Q: What surface of the target, a DUF985 domain-containing protein, does this 63-residue minibinder cover?

Target: MPSAAEMIARLKLQPHPEGGHFRETFRDPRCDASGRSFSTAIYFLLASGERSHWHRIDAIEVWHYYAGAALALEIADADGHRAIRLGPDVAAGEQPQAIVPPHAWQAAVTTGDWTLVGCTVAPGFAFEHFELAPPDWSPLRR

Starting binder: MTLKEFLDMATYLYRISMIAEYAYQEAINPPDPKSTPENIEKKLKKLEEAVEKHEKYVEENLQ

A model of the two together, with the target as the first chain:
Amino acid sequence: MPSAAEMIARLKLQPHPEGGHFRETFRDPRCDASGRSFSTAIYFLLASGERSHWHRIDAIEVWHYYAGAALALEIADADGHRAIRLGPDVAAGEQPQAIVPPHAWQAAVTTGDWTLVGCTVAPGFAFEHFELAPPDWSPLRR
Amino acid sequence: MTLKEFLDMATYLYRISMIAEYAYQEAINPPDPKSTPENIEKKLKKLEEAVEKHEKYVEENLQ
């Protein structure tokens, strides 16, 4: 199995502000009236010792498991908190896909050396719509 | 403030600077054919507001 560093190099990933590494792989050339792409996709890799820090966006985001260890994904909104083990072992209760509603807080860590996922966002992702929580902040405490 | 708290805040500021850099790159290399100077300015203003909000948080919590 390649190391996280080898995967980052081979997939040409760059640091993401939430933590981990990413590269945009798709941006729909069709746009809404405001010029926002209808959808985007990225590769996202999270290595051991890294965290996708609490963040939210104003769009639906779908996490798609691709490779590596399972990922522990947390989602928090007005309806409560839930934890999802994103991975390929459906028989063990893992889900290969998870949906984050708009405005929900999300955070994640890998359960092993690294996890590679796809993240699709509709309407399309833009950093002006991205909110990163401060380091001591959590939606689970007030 | 502890060393850990300082390093966590420094990392957070670094992440905010990354958001600003990526938003800047998107503004000067727009993937969106409807990106006008006005739309770019609006995007940068929103980012400026987010940075200011963070700076205020730091001032209020690190004194």

A: Its two helices and connecting loop cover strands and loops around the target's P17 and F22, and a long loop from F125 to D136 that mixes hydrophobic and acidic side chains. All structures and binding outcomes here are computed, not measured. Each design is compared with the reference, the best binder so far.

Q: Take R15Y, E26L and P33W. Binder R15 packs against target P17 and L132 and hydrogen-bonds to H53 and P17's backbone. E26 grazes target A126 and F127, and P33 grazes C31. Do these changes compromise binding?

A: Yes, severely, in the prediction. No reliable pose emerges. Losing R15's bonds is a plausible cause, but no change is isolated.

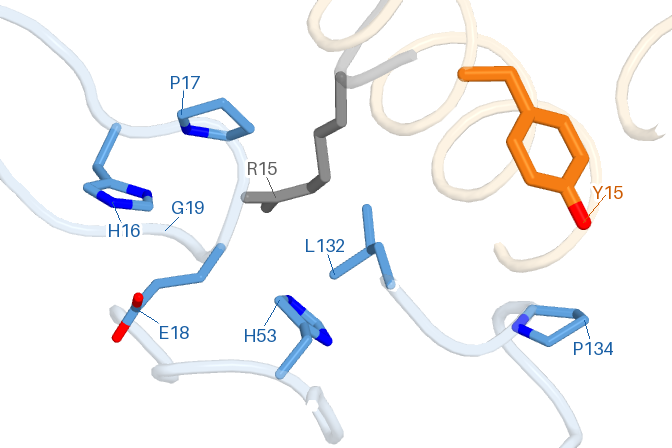
R15Y, with the old side chain gray, the new one orange, and target residues including P17, H53 and L132 blue. Dashes in these pictures mark polar contacts in a single prediction; the text goes by what most predictions agree on, which may be fewer bonds.

Q: Binder Y57 rests on target P134 and hydrogen-bonds to D136. Is Y57L bad news?

A: No, predicted binding is about level, and the reference stays. Leucine only brushes target E131 and L132, so tyrosine's contacts seem dispensable.

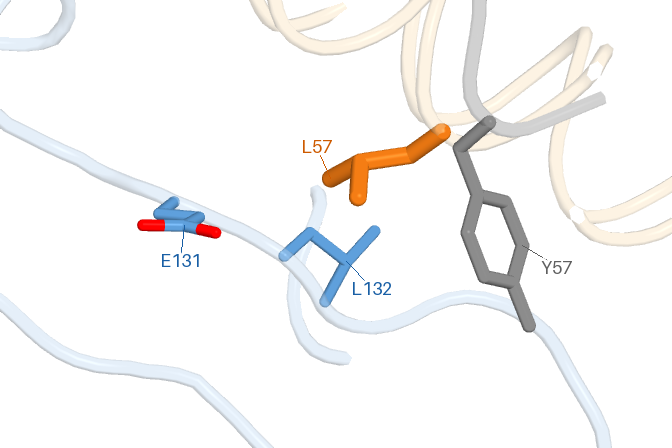
Y57L beside target E131 and L132.

Q: Binder A23 lightly touches target F127. If A23G, P33R and Y57R were made, also altering the contacts with target C31, P134 and D136, would binding suffer?

A: Yes, predicted binding would suffer greatly. With no dependable pose, contacts cannot explain why.

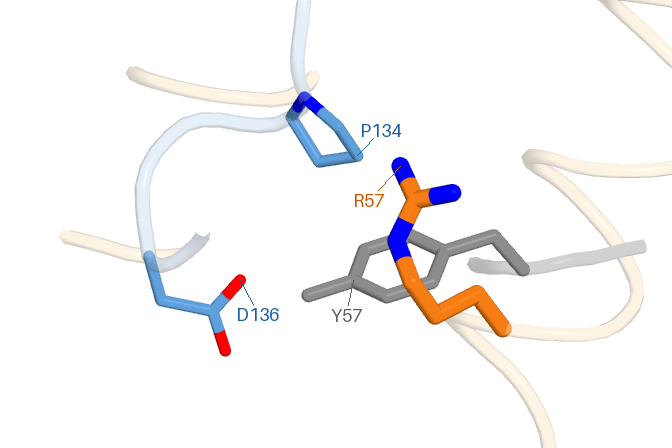
Y57R beside target P134 and D136.

Q: Binder K43 lies against target E128. With R15K, E26Q and K43R, does the design bind more or less avidly?

A: Far less avidly, as modelled, with no settled pose. The changes look conservative, but lysine may not reproduce arginine's hydrogen bonds.

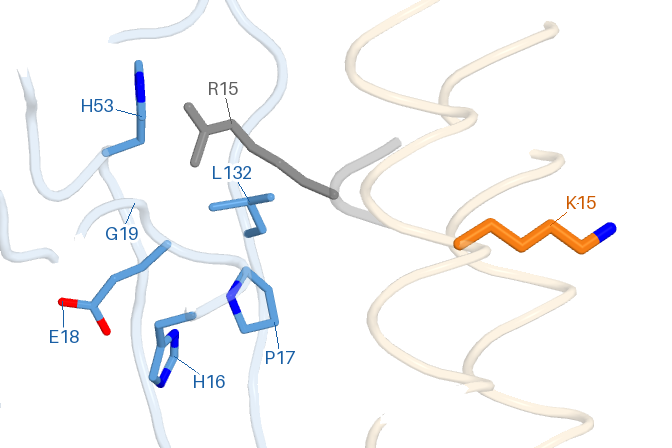
R15K near target P17, H53 and L132.

Q: K34, in the binder's loop, skims target G35. What does K34G do to affinity?

A: It raises predicted affinity, and this becomes the reference. G34 makes a backbone-to-backbone hydrogen bond with target G35, perhaps because glycine allows conformations other residues resist. Binder E26 also gains a bond to target E128's backbone, while Y57 loses its contacts.

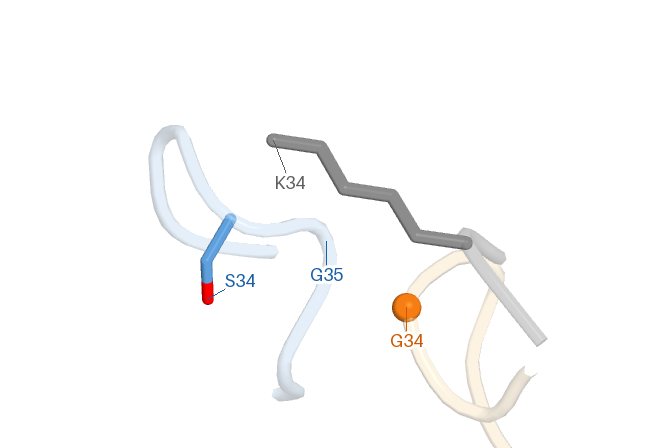
K34G beside target S34 and G35.

Q: Binder S35 hydrogen-bonds to target E128. Does S35P compromise binding?

A: Yes, predicted binding drops sharply, leaving the pose uncertain. Proline removes the hydroxyl and restricts the backbone, and either could matter.

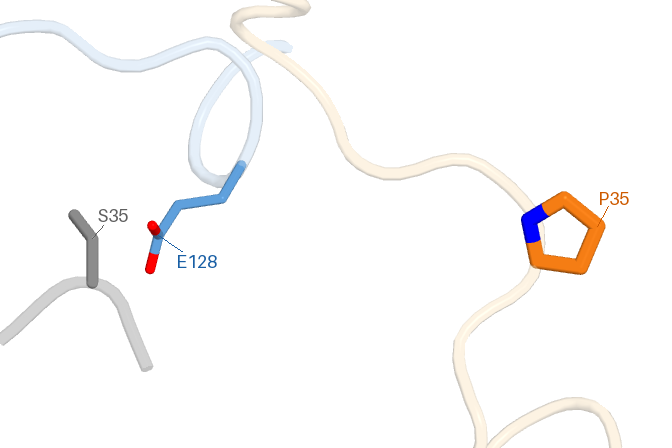
S35P beside target E128.

Q: Binder E26 meets target A126 and F127 and bonds to the backbone there, close to acidic E128. A27 has no steady contact, and K43 touches target E128 and bonds to F130's backbone. Are E26Q, A27I and K43R bad news?

A: No, good news: predicted binding rises greatly, and all three enter the reference. The pose shifts. Q26 packs against target R27 and hydrogen-bonds to the backbones of F125 and F127. Binder I27 leans on target E128, and R43 forms a salt bridge with it. Replacing repulsion with attraction around that acid probably helps, though no single change can claim the credit.

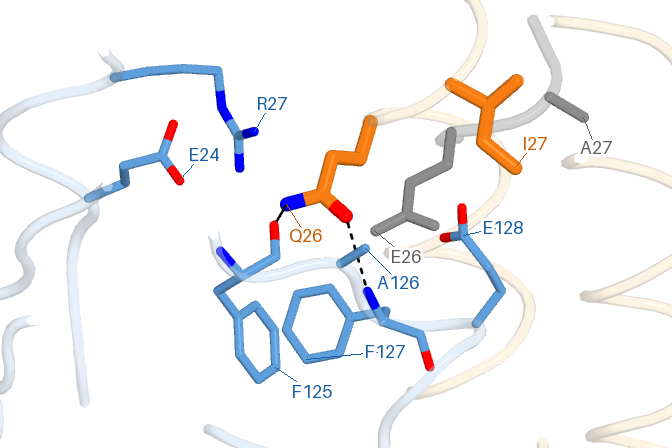
E26Q and A27I among target R27, F125, F127 and E128.

Q: Binder Y22 packs against target P17, F22 and F127 and bonds to P15's backbone. A23 rests on target F127, and D32 pairs with target R27. With Y22L, A23G and D32P, would binding suffer?

A: Yes, heavily, according to the prediction. No trustworthy pose shows which change is responsible.

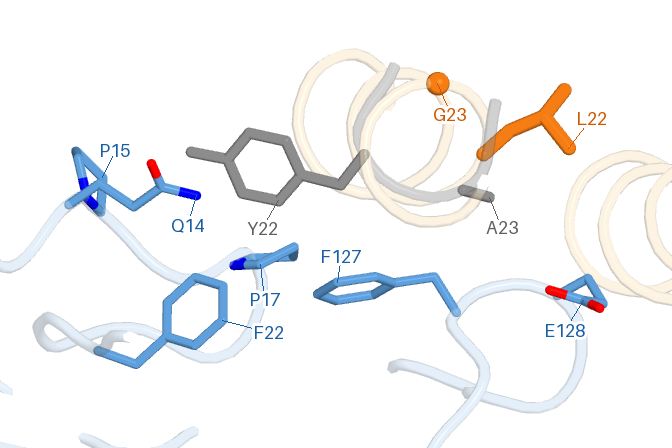
Y22L and A23G near target P17, F22 and F127.

Q: Binder K4 grazes target D136, R15 holds target P17 and L132, and K53 salt-bridges to target E131. Does a design with K4E, R15E and K53R bind more or less avidly?

A: Far less avidly, by prediction, with no convincing pose. Two added acids may be unwelcome on this already acidic surface.

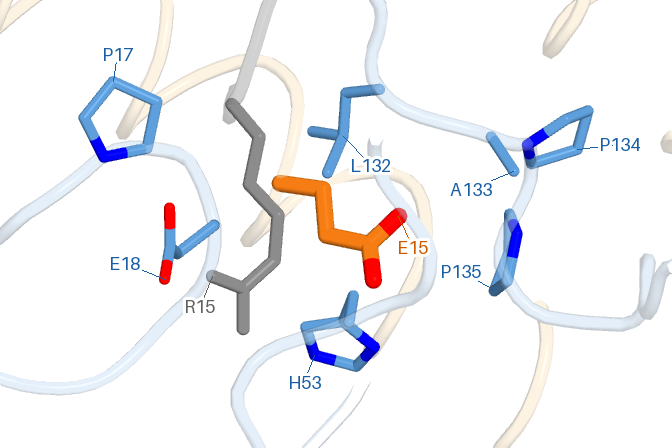
R15E near target P17, E18 and H53.

Q: What does D32P alone do to affinity, given that aspartate's salt bridge with target R27?

A: It greatly reduces computed affinity, and the pose is unresolved. The lost bridge or a stiffened loop could be responsible. This change could also account for the earlier loss with Y22L and A23G.

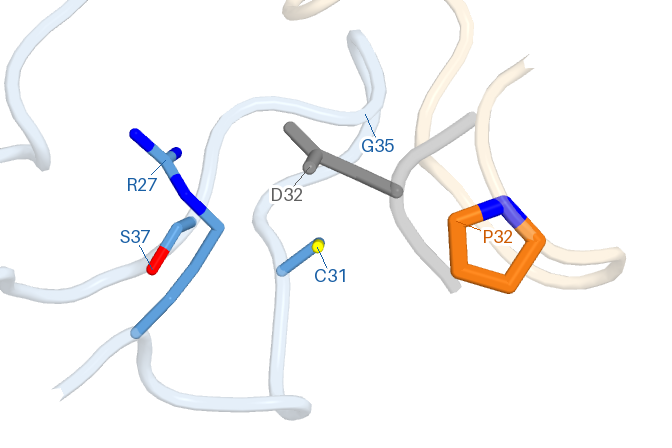
D32P beside target R27 and C31.

Q: Binder M9 sits on target P135, while I27 and R43 engage target E128. Do M9A, I27R and R43N compromise binding?

A: Yes, the predicted loss is large, with no clear pose. Asparagine cannot keep the salt bridge, though reduced packing may contribute too.

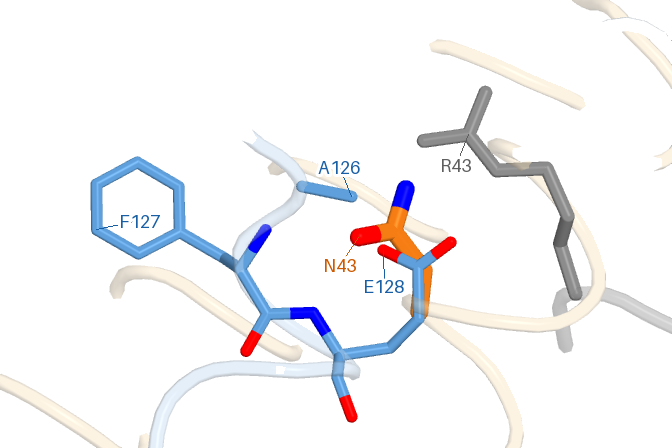
R43N near target F127 and E128.

Q: Binder R15 still bonds to target P17's backbone and lies against P17 and L132. Is R15T bad news?

A: Yes, modelled binding suffers badly, and no firm pose appears. Threonine is probably too short to reach those partners.

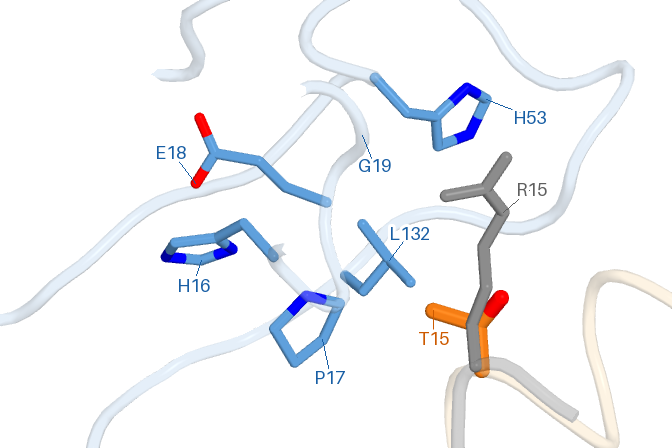
R15T near target P17, H53 and L132.

Q: Binder K46 touches target E128 and H129, M9 touches target P135, and Y22 bonds to target P15. With M9I, Y22F and K46F, would binding suffer?

A: Yes, it is expected to suffer greatly, and the placement is unreliable. Removing a positive charge beside target E128 is one possible reason among several.

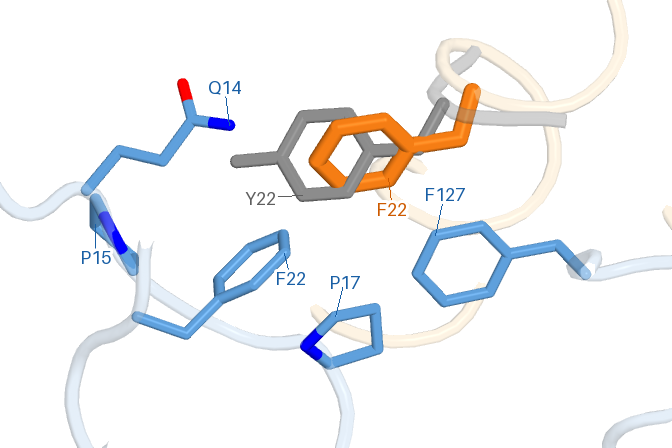
Y22F among target P15, P17, F22 and F127.

Q: Binder I19 nestles against target P17, F130 and L132, Y22 covers the neighbouring patch, and Y57 touches target P134. Do I19F, Y22L and Y57A make it bind more or less avidly?

A: Much less avidly in the model, without a credible pose. Phenylalanine might crowd position 19, but its effect is not isolated.

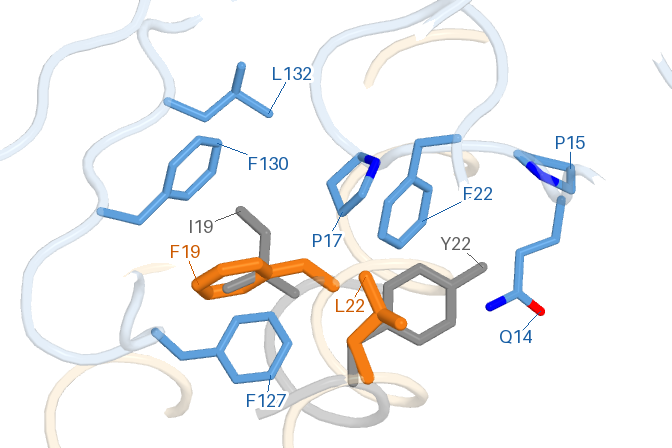
I19F and Y22L near target P17, F127, F130 and L132.

Q: R15K alone keeps the positive charge beside target P17 and L132. What does it do to affinity?

A: It sharply reduces predicted affinity, leaving no defined pose. Charge is apparently insufficient: arginine's reach and flat, hydrogen-bonding tip may explain why every replacement tried fares poorly.

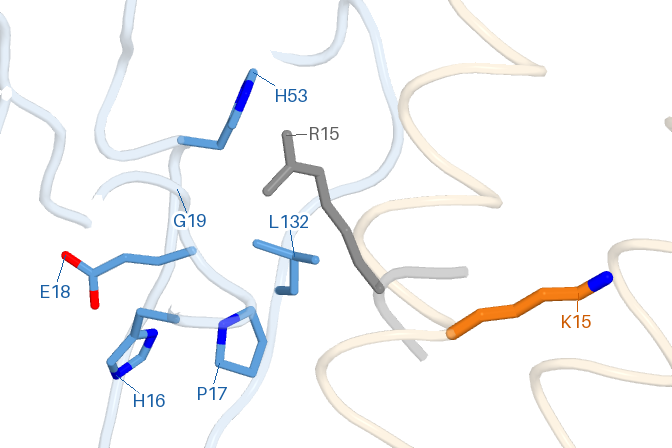
R15K beside target P17, E18 and L132.

Q: Binder K53 pairs with target E131 but sits near the target's positive R56. Does K53W compromise binding?

A: Yes, greatly, as predicted. Tryptophan packs against target P134, but the salt bridge goes, as do the bonds from binder R15 and H54 to the target's backbone. The new packing seemingly cannot repay those losses.

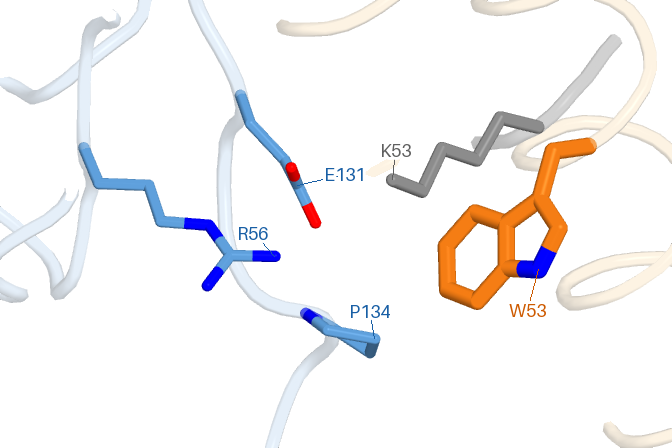
K53W among target R56, E131 and P134.

Q: Binder A23, I27 and D32 contact target F127, E128 and R27, respectively. Are A23P, I27L and D32T bad news?

A: Yes, computed binding falls steeply, with no secure pose. Proline may disrupt the first helix, and threonine lacks aspartate's charge.

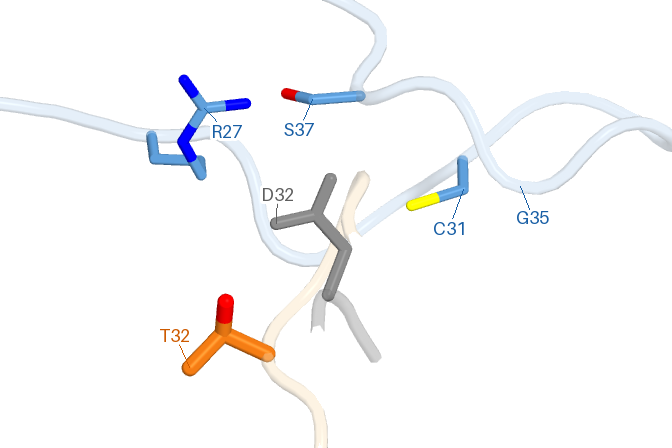
D32T beside target R27 and C31.

Q: Binder N39 touches target S34 and bonds to its backbone, while Y22 and A23 share target F127. If Y22L, A23G and N39Q were made, would binding suffer?

A: No, predicted binding would actually improve, making this the reference. L22 keeps the packing against target P17, F22 and F127 without the bond to P15. G23 only brushes target F127, and Q39 skims target A33 to G35. Binder L47 gains contact with target F127 and E128, while I19 loses target L132 and I27 loses target E128. Smaller side chains may let the second helix settle closer, but the three changes cannot be separated.

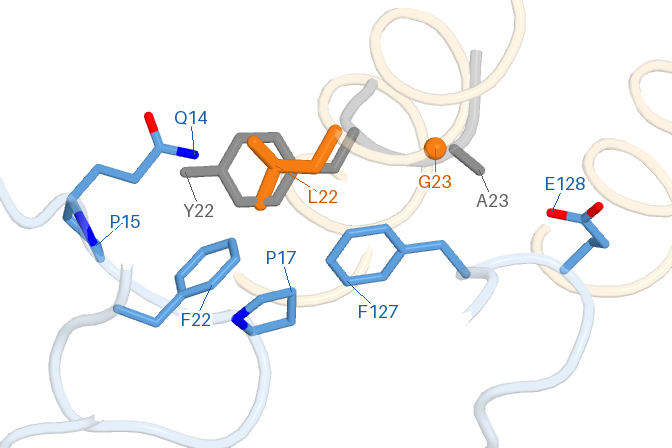
Y22L and A23G among target P17, F22, F127 and E128.

Q: Which design is best overall?

A: This last one, predicted to bind far better than the start, with a confidently modelled interface. It carries Y22L, A23G, E26Q, A27I, K34G, N39Q and K43R.

Final binder: MTLKEFLDMATYLYRISMIAELGYQQIINPPDPGSTPEQIEKRLKKLEEAVEKHEKYVEENLQ

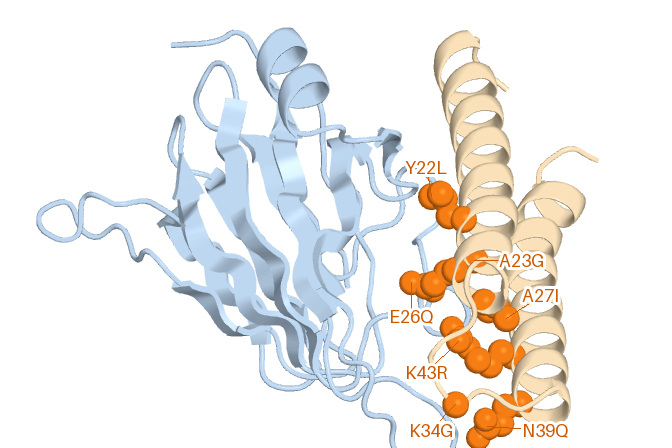
The final complex, with the target pale blue, the binder pale orange, and side chains that differ from the start as orange spheres.

Q: What does this target want from a binder?

A: The predictions favor arginine at binder position 15, against target P17, H53 and L132. They favor hydrophobic side chains at 18, 19 and 22 over target P17 and the nearby phenylalanines, with binder Y12 along target L132 to P135.

Around that core, they favor a neutral hydrogen-bonding residue at 26, glycine at 34, and positive residues at 43 and 53 facing target E128 and E131. The support for positions 22, 26 and 43 comes from combined changes, and that for 12, 18 and 19 mainly from contacts. They disfavor replacing binder R15, even with lysine, trading K53's salt bridge for aromatic bulk, and putting proline at loop position 32 or 35.